# Minibinder variants against UPF0225 protein EHSB41UT_04374

The target is UPF0225 protein EHSB41UT_04374, from Oceanospirillales.

Target sequence: MPQTISPDASCLCGSQKTYAECCQPFHHGFHNKEALPQTAKQLMRSRYCAWALGMVDYIFDTTWPKQQAGLSRKDLQDWADRTAWQELIIVDTAAGQAGDKEGEVEFKARFRLPPVEKIHEHHERSRFVHEDDRWFFVDPTLPVRSATTVGRNDPCPCGSGKKYKKCCG

Starting binder sequence: SRRILKEGLKKLDDVVSNMFYLRPRRAHYALRDIAKLLGADETLKRIEDAIKKEKGMKEFIDAILALLQWIKENQ

Predicted starting complex, target first:
Amino acid sequence: MPQTISPDASCLCGSQKTYAECCQPFHHGFHNKEALPQTAKQLMRSRYCAWALGMVDYIFDTTWPKQQAGLSRKDLQDWADRTAWQELIIVDTAAGQAGDKEGEVEFKARFRLPPVEKIHEHHERSRFVHEDDRWFFVDPTLPVRSATTVGRNDPCPCGSGKKYKKCCG
Amino acid sequence: SRRILKEGLKKLDDVVSNMFYLRPRRAHYALRDIAKLLGADETLKRIEDAIKKEKGMKEFIDAILALLQWIKENQ
């Protein structure tokens, strides 16, 4: 259930700034690099706000480009249309500052699935990468479009505990 | 029984809370198992059809709501 917001209203991300002072510049300027989140945390807040506003192109554009082929705009829109976002709580960050190449943000995002009144909570520690002068979200559920970087004798990324060559290789 | 309803609701809540880790295909399998546990036969048929037709997020959410409604009606 996407919300609407005036530029003067408090930003939905919980920063206590107005939308115009917080997420709106990024929503309008990310695509053409006119205004970019400077930290992984700023990117995370702007994505939460975009989810709440139903701005799925922003969700698509801020996902790591190597993973975008695995996204369905229809599925993103269907999810945005059916969720009512209630609150974002930033729990922790690791790296992800200006000048860093990677970062992590741990957060709790509270939502409802109308007409159900129960509030559900999604708790995630998300990874972010800084690439081509922009921060991007790394989706843990999507494949990476590149040659594997896993050595034959490395632990398999599937989590089995076996060497890659003896499991998925 | 009330024990089965509580178990089904707990499993359903876990699926909803973690749906960002489940793609629609895997999410439908989790819902299928919950529908079987509950004996929600009409909803189970809809979920199995969604799996067969490779349906996406809309059908996944519809199934969640149907299971929540079924639980409410059977308490």

Nothing here is measured: all structures and effects on binding are computed predictions.

## Helix 4 and the loop after helix 1

Round 1 substitutes I to Y at position 61 in the binder's helix 4, where isoleucine rests against target W79 and R82. Benchmarked against the parent sequence (the best design so far), the variant ranks lower for predicted binding. Tyrosine reaches target L113 and hydrogen-bonds to the P114 backbone but leaves W79, and binder D62 loses its salt bridge to target R82. The ring may be too large here.

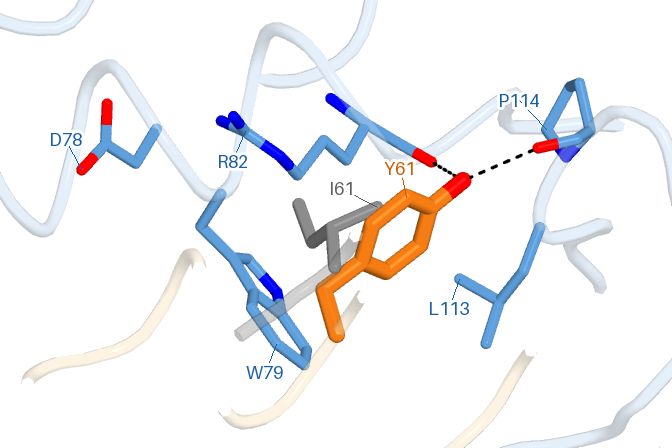
I to Y at position 61 near target W79, R82 and L113, with the old side chain gray, the new one orange and target residues blue. Dashes in these pictures mark polar contacts in a single prediction; the discussion ignores those that don't recur across predictions.

Round 2 substitutes Y to I at position 21, a loop residue lying against target H122, E124 and P140. With this substitution, affinity is expected to rise, and the variant becomes the parent sequence. Isoleucine only grazes those residues and T141, so the contacts do not explain the gain.

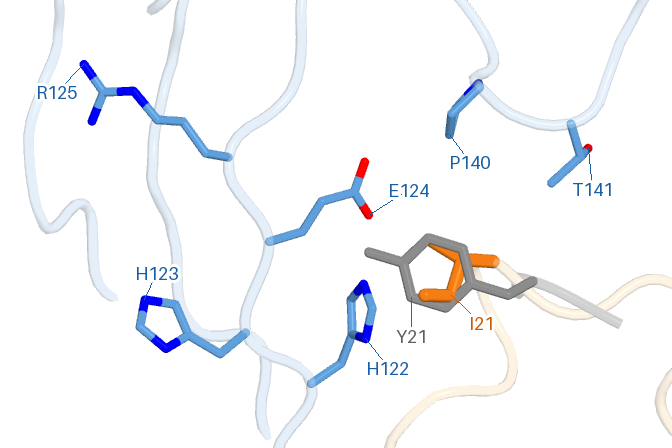
Y to I at position 21, with target H122, E124 and P140.

Round 3 substitutes L to F at position 65 in helix 4, where leucine touches target P115. The variant is predicted to bind far less tightly than the parent sequence. Phenylalanine meets target L113 instead, while binder M57 loses contact with target D78 and W79, suggesting that the ring shifts the helix.

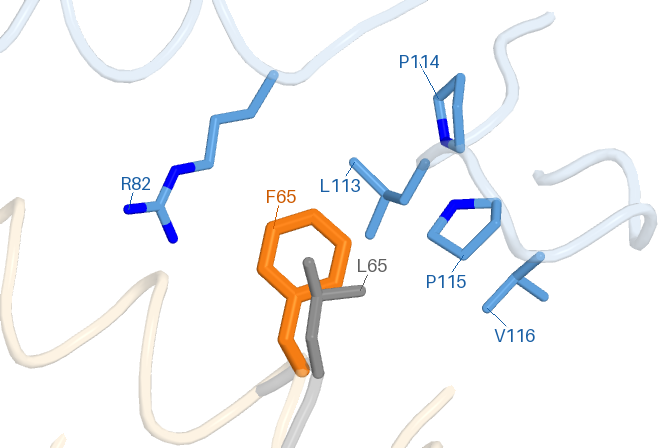
L to F at position 65, with target L113 and P115.

Round 4 repeats I to Y at position 61, now alongside I21, replacing the side chain that meets target W79 and R82. In the predictions, this binder greatly underperforms the parent sequence. Tyrosine again trades W79 for L113, which supports a preference for a compact aliphatic residue.

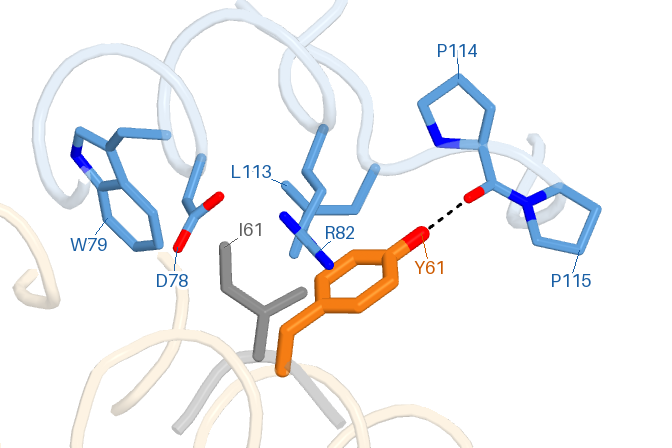
I to Y at position 61, with target W79, R82 and L113.

Round 5 substitutes K to S at position 58 in helix 4, where lysine leans on target D78. Predicted affinity stands about level with that of the parent sequence, which is retained. Serine keeps that contact and hydrogen-bonds to target R82, perhaps offsetting a lost backbone hydrogen bond between binder M57 and target D75.

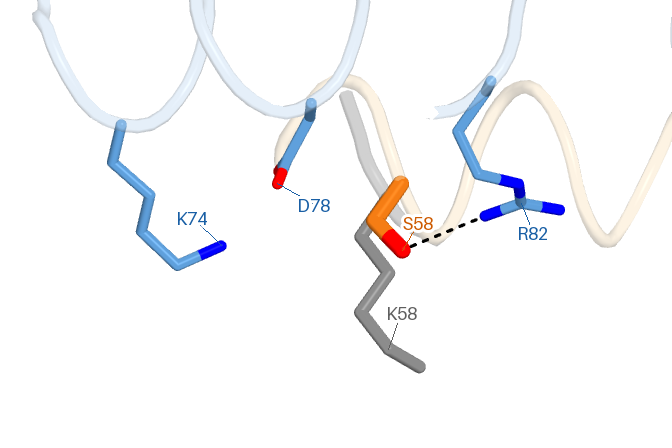
K to S at position 58, with target D78 and R82.

Round 6 substitutes L to W at position 65, the leucine beside target P115. Carrying tryptophan, the binder forms a modelled interaction far weaker than that of the parent sequence. The indole touches target P115 and V116, but binder M57 parts from target D75 and binder I64 from target L113. Its bulk probably unseats the helix.

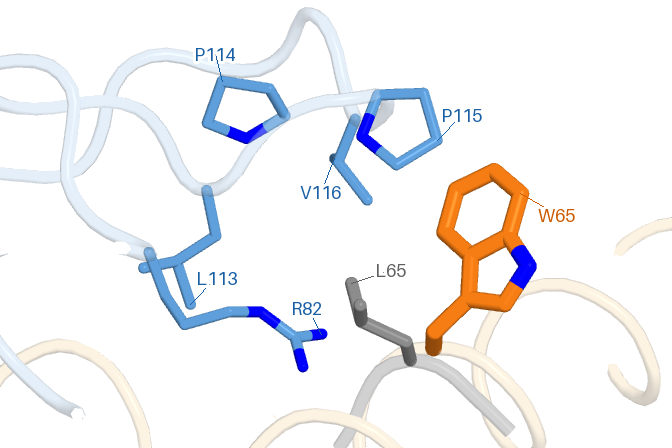
L to W at position 65, with target P115 and V116.

## Helices 1 and 4

Round 7 combines M to Y at position 19 in helix 1 with K to F at position 58. The old residues touch target W79 and D78, respectively. Against the parent sequence, the variant ranks far lower for predicted binding. Both contacts persist and F58 adds target R82, but the M57 backbone bond to target D75 and the I64 contact with target L113 disappear. Either ring, or both, could be responsible.

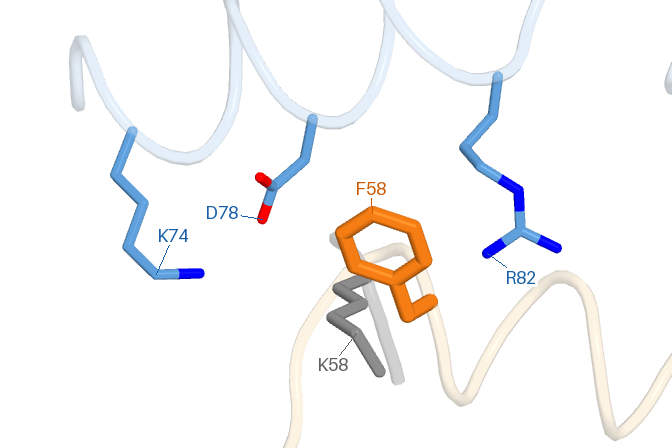
K to F at position 58, with target D78 and R82.

Round 8 substitutes D to Q at position 13 in helix 1, where aspartate forms a salt bridge with target K118 and a hydrogen bond with H120. Should the binder carry glutamine, its affinity is predicted to fall sharply. The neutral amide still touches K118 but makes neither bond, so the negative charge likely matters.

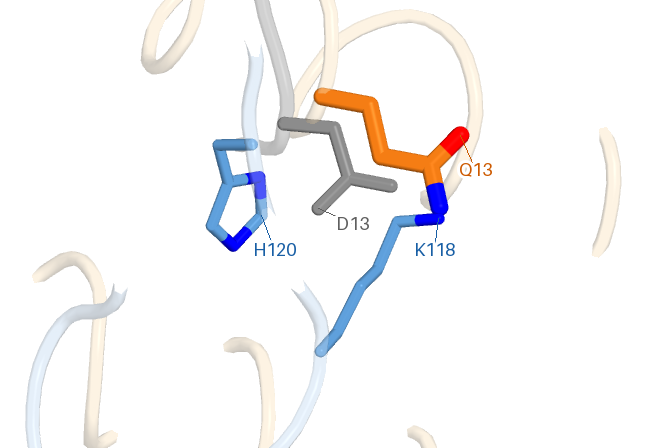
D to Q at position 13, with target K118 and H120.

Round 9 substitutes L to Y at position 68 in helix 4, where leucine sits against target V116. The variant is predicted to bind more tightly than the parent sequence and replaces it. Tyrosine keeps the V116 contact and adds a hydrogen bond to target H120. A ring with a polar tip plausibly suits this partly hydrophobic, partly polar surface.

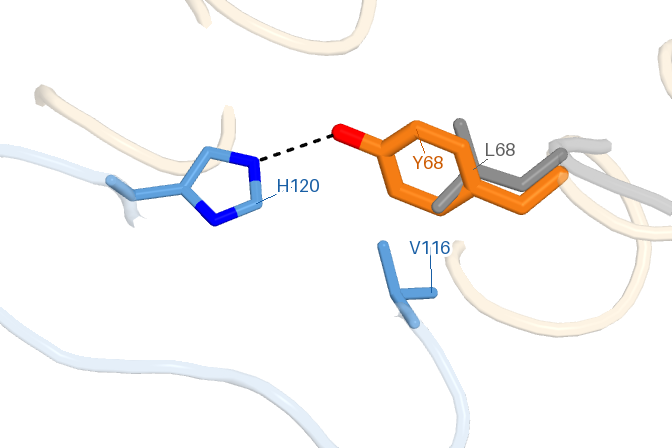
L to Y at position 68, with target V116 and H120.

Round 10 substitutes N to Q at position 18, a helix 1 residue that only brushes target H122. The modelled binder performs much like the parent sequence, so asparagine stays. The longer amide remains just as peripheral, which probably explains the lack of effect.

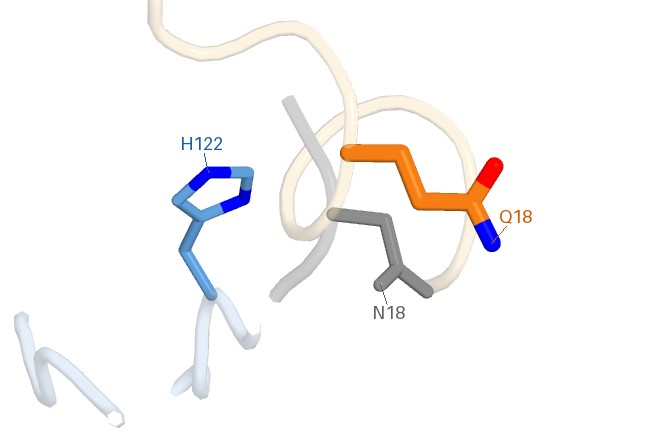
N to Q at position 18, with target H122.

## The target-facing side of helix 4

Round 11 substitutes K to Q at position 58, where lysine now only skims target K74, D78 and R82. Computed affinity stands roughly level with that of the parent sequence, and lysine stays. Like serine, glutamine hydrogen-bonds to R82, a bond that may gain little in competition with water.

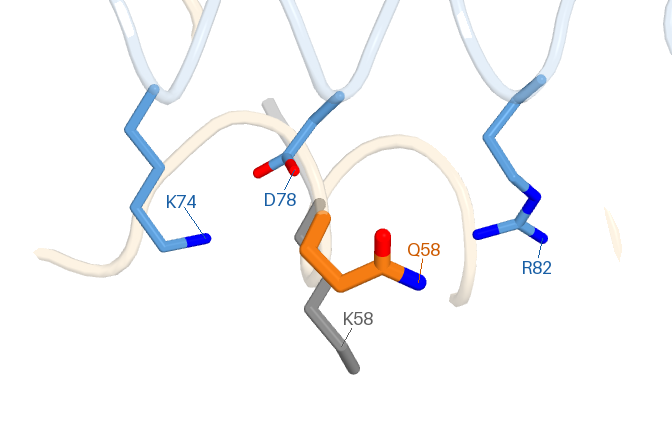
K to Q at position 58, with target K74, D78 and R82.

Round 12 substitutes M to N at position 57. Methionine nestles against target D75, D78 and W79, and its backbone hydrogen-bonds to D75. With asparagine, the predicted interaction is far weaker than that of the parent sequence. The variant cannot be placed reliably on the target, so its contacts are unknown. A short polar side chain probably cannot replace methionine's nonpolar reach.

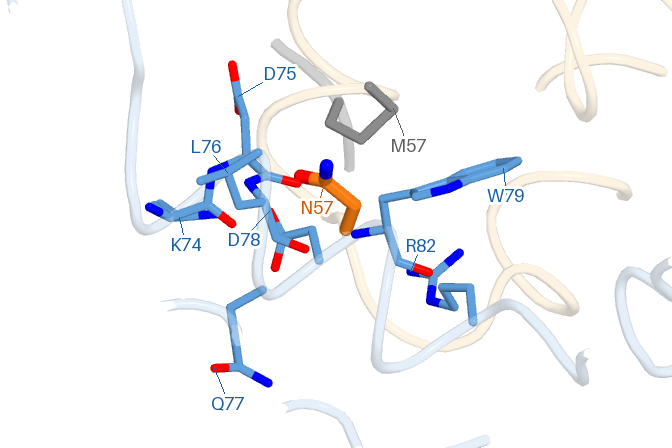
M to N at position 57, overlaid on the parent sequence's pose, with target D75, D78 and W79.

Round 13 returns to L to F at position 65, where leucine now touches target L113 and P115. Compared with the parent sequence, the variant ranks lower for computed binding. Phenylalanine adds target R82 and V116, but binder I61 and I64 both lose target L113. The ring seems to gain contacts at its neighbours' expense.

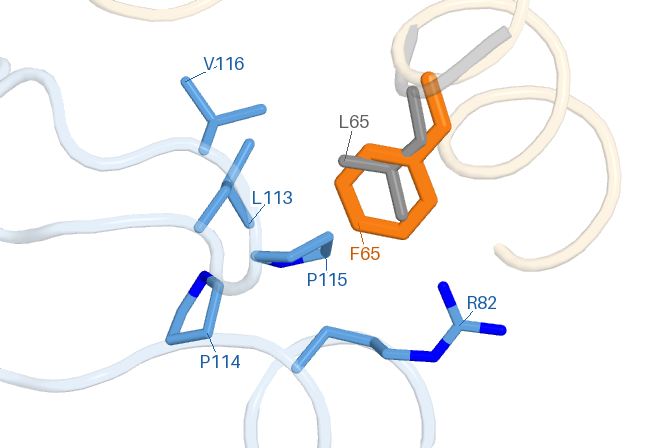
L to F at position 65, with target R82, L113, P115 and V116.

## The loop and the interface helices

Round 14 combines F to P at position 20 with F to V at position 60. In the loop, F20 lies against target W79, W85 and H122, while F60 in helix 4 has no consistent target contact. The binder is predicted to outperform the parent sequence, and both substitutions carry forward. Proline keeps W79 and H122 but not W85, valine still makes no lasting contact, and binder Y68 loses its hydrogen bond to target H120. Proline may stiffen the loop, or valine may adjust the binder's own packing; neither is tested alone.

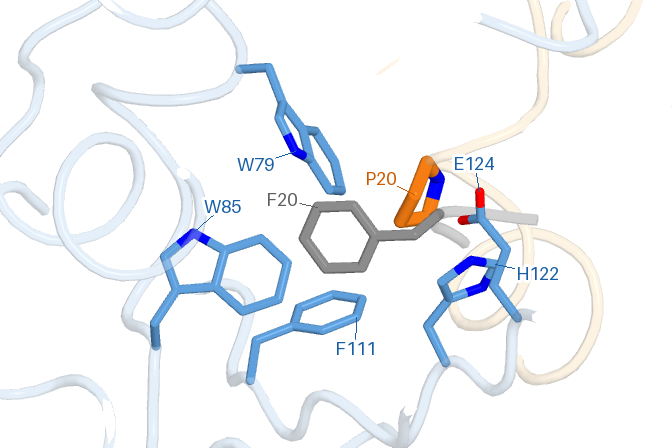
F to P at position 20, with target W79, W85 and H122.

Round 15 combines R to P at position 23 with L to K at position 65. Loop residue R23 hydrogen-bonds to the target's G70 backbone and touches T141, L142 and C168, while binder L65 meets target L113 and P115. With both substitutions, affinity is expected to hold about steady, and neither is kept. Proline retains T141 and C168, and lysine retains P115 and bonds to the target's P114 backbone. Binder D62 loses its salt bridge, but contacts form elsewhere, including binder V16 with target L113. Gains and losses may cancel.

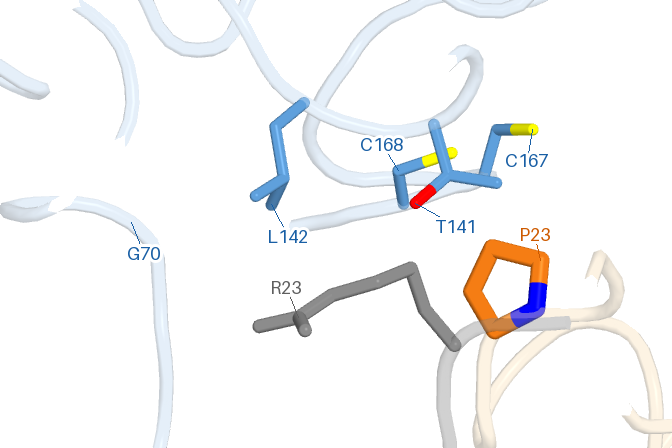
R to P at position 23, with target G70, T141, L142 and C168.

Round 16 combines S to N at position 17 with M to L at position 19, both in helix 1. The serine's backbone bonds to target H122, and methionine touches target W79. The variant is predicted to bind about as tightly as the parent sequence, which stays. Both interactions survive, asparagine adds contacts with target H120 and E121, and binder Y68 regains its hydrogen bond. The preserved interactions may matter more than the added ones.

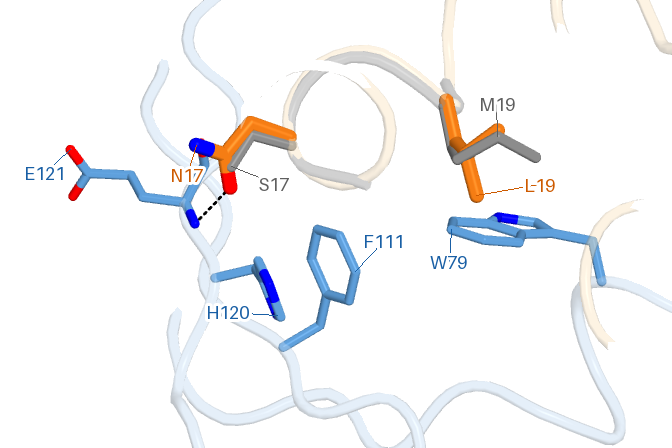
S to N at position 17 and M to L at position 19, with target W79, H120 and E121.

Round 17 repeats M to N at position 57, where methionine still meets target D75, D78 and W79. In the predictions, the binder falls far short of the parent sequence. Again no trustworthy placement emerges, consistent with methionine anchoring this end of helix 4.

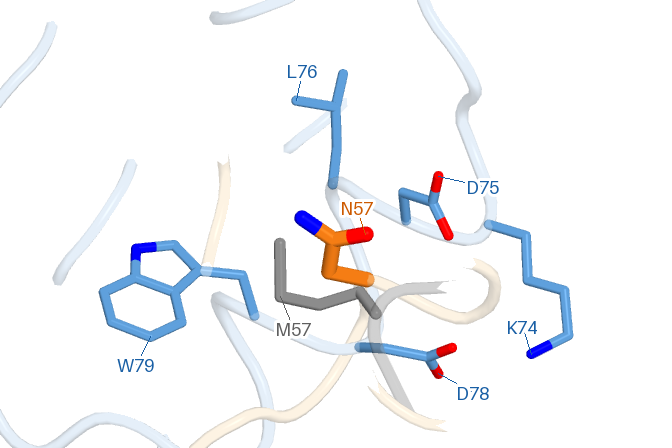
M to N at position 57, overlaid on the parent sequence's pose, with target D75, D78 and W79.

## The whole interface

The best design comes from round 14 and ranks far above the start for predicted binding. It carries F to P at position 20, Y to I at position 21, F to V at position 60 and L to Y at position 68.

Final binder sequence: SRRILKEGLKKLDDVVSNMPILRPRRAHYALRDIAKLLGADETLKRIEDAIKKEKGMKEVIDAILALYQWIKENQ

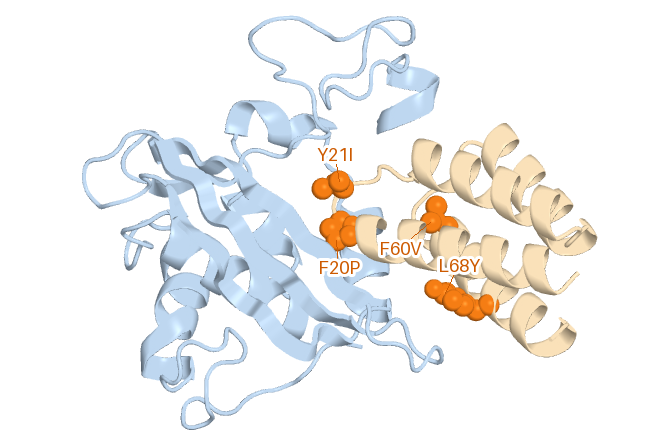
The final complex, with the target pale blue, the binder pale orange and side chains that differ from the start as orange spheres.

On helix 4, the predictions favor methionine at 57 and isoleucine at 61 against target W79, leucine over an aromatic residue at 65 beside target L113 and P115, and tyrosine at 68 against target V116. On helix 1, they favor aspartate at 13 opposite target K118, in designs that also keep a hydrophobic residue at 19 and a backbone bond from 17 to target H122. In the loop, they favor isoleucine at 21, and proline at 20 when paired with valine at 60.

Binder positions 18 and 58 accept the polar alternatives tried, without predicted gain. The predictions argue against asparagine at 57, losing the charge at 13, paired aromatics at 19 and 58, and aromatic rings at 61 or 65, whose new contacts come with losses along helix 4.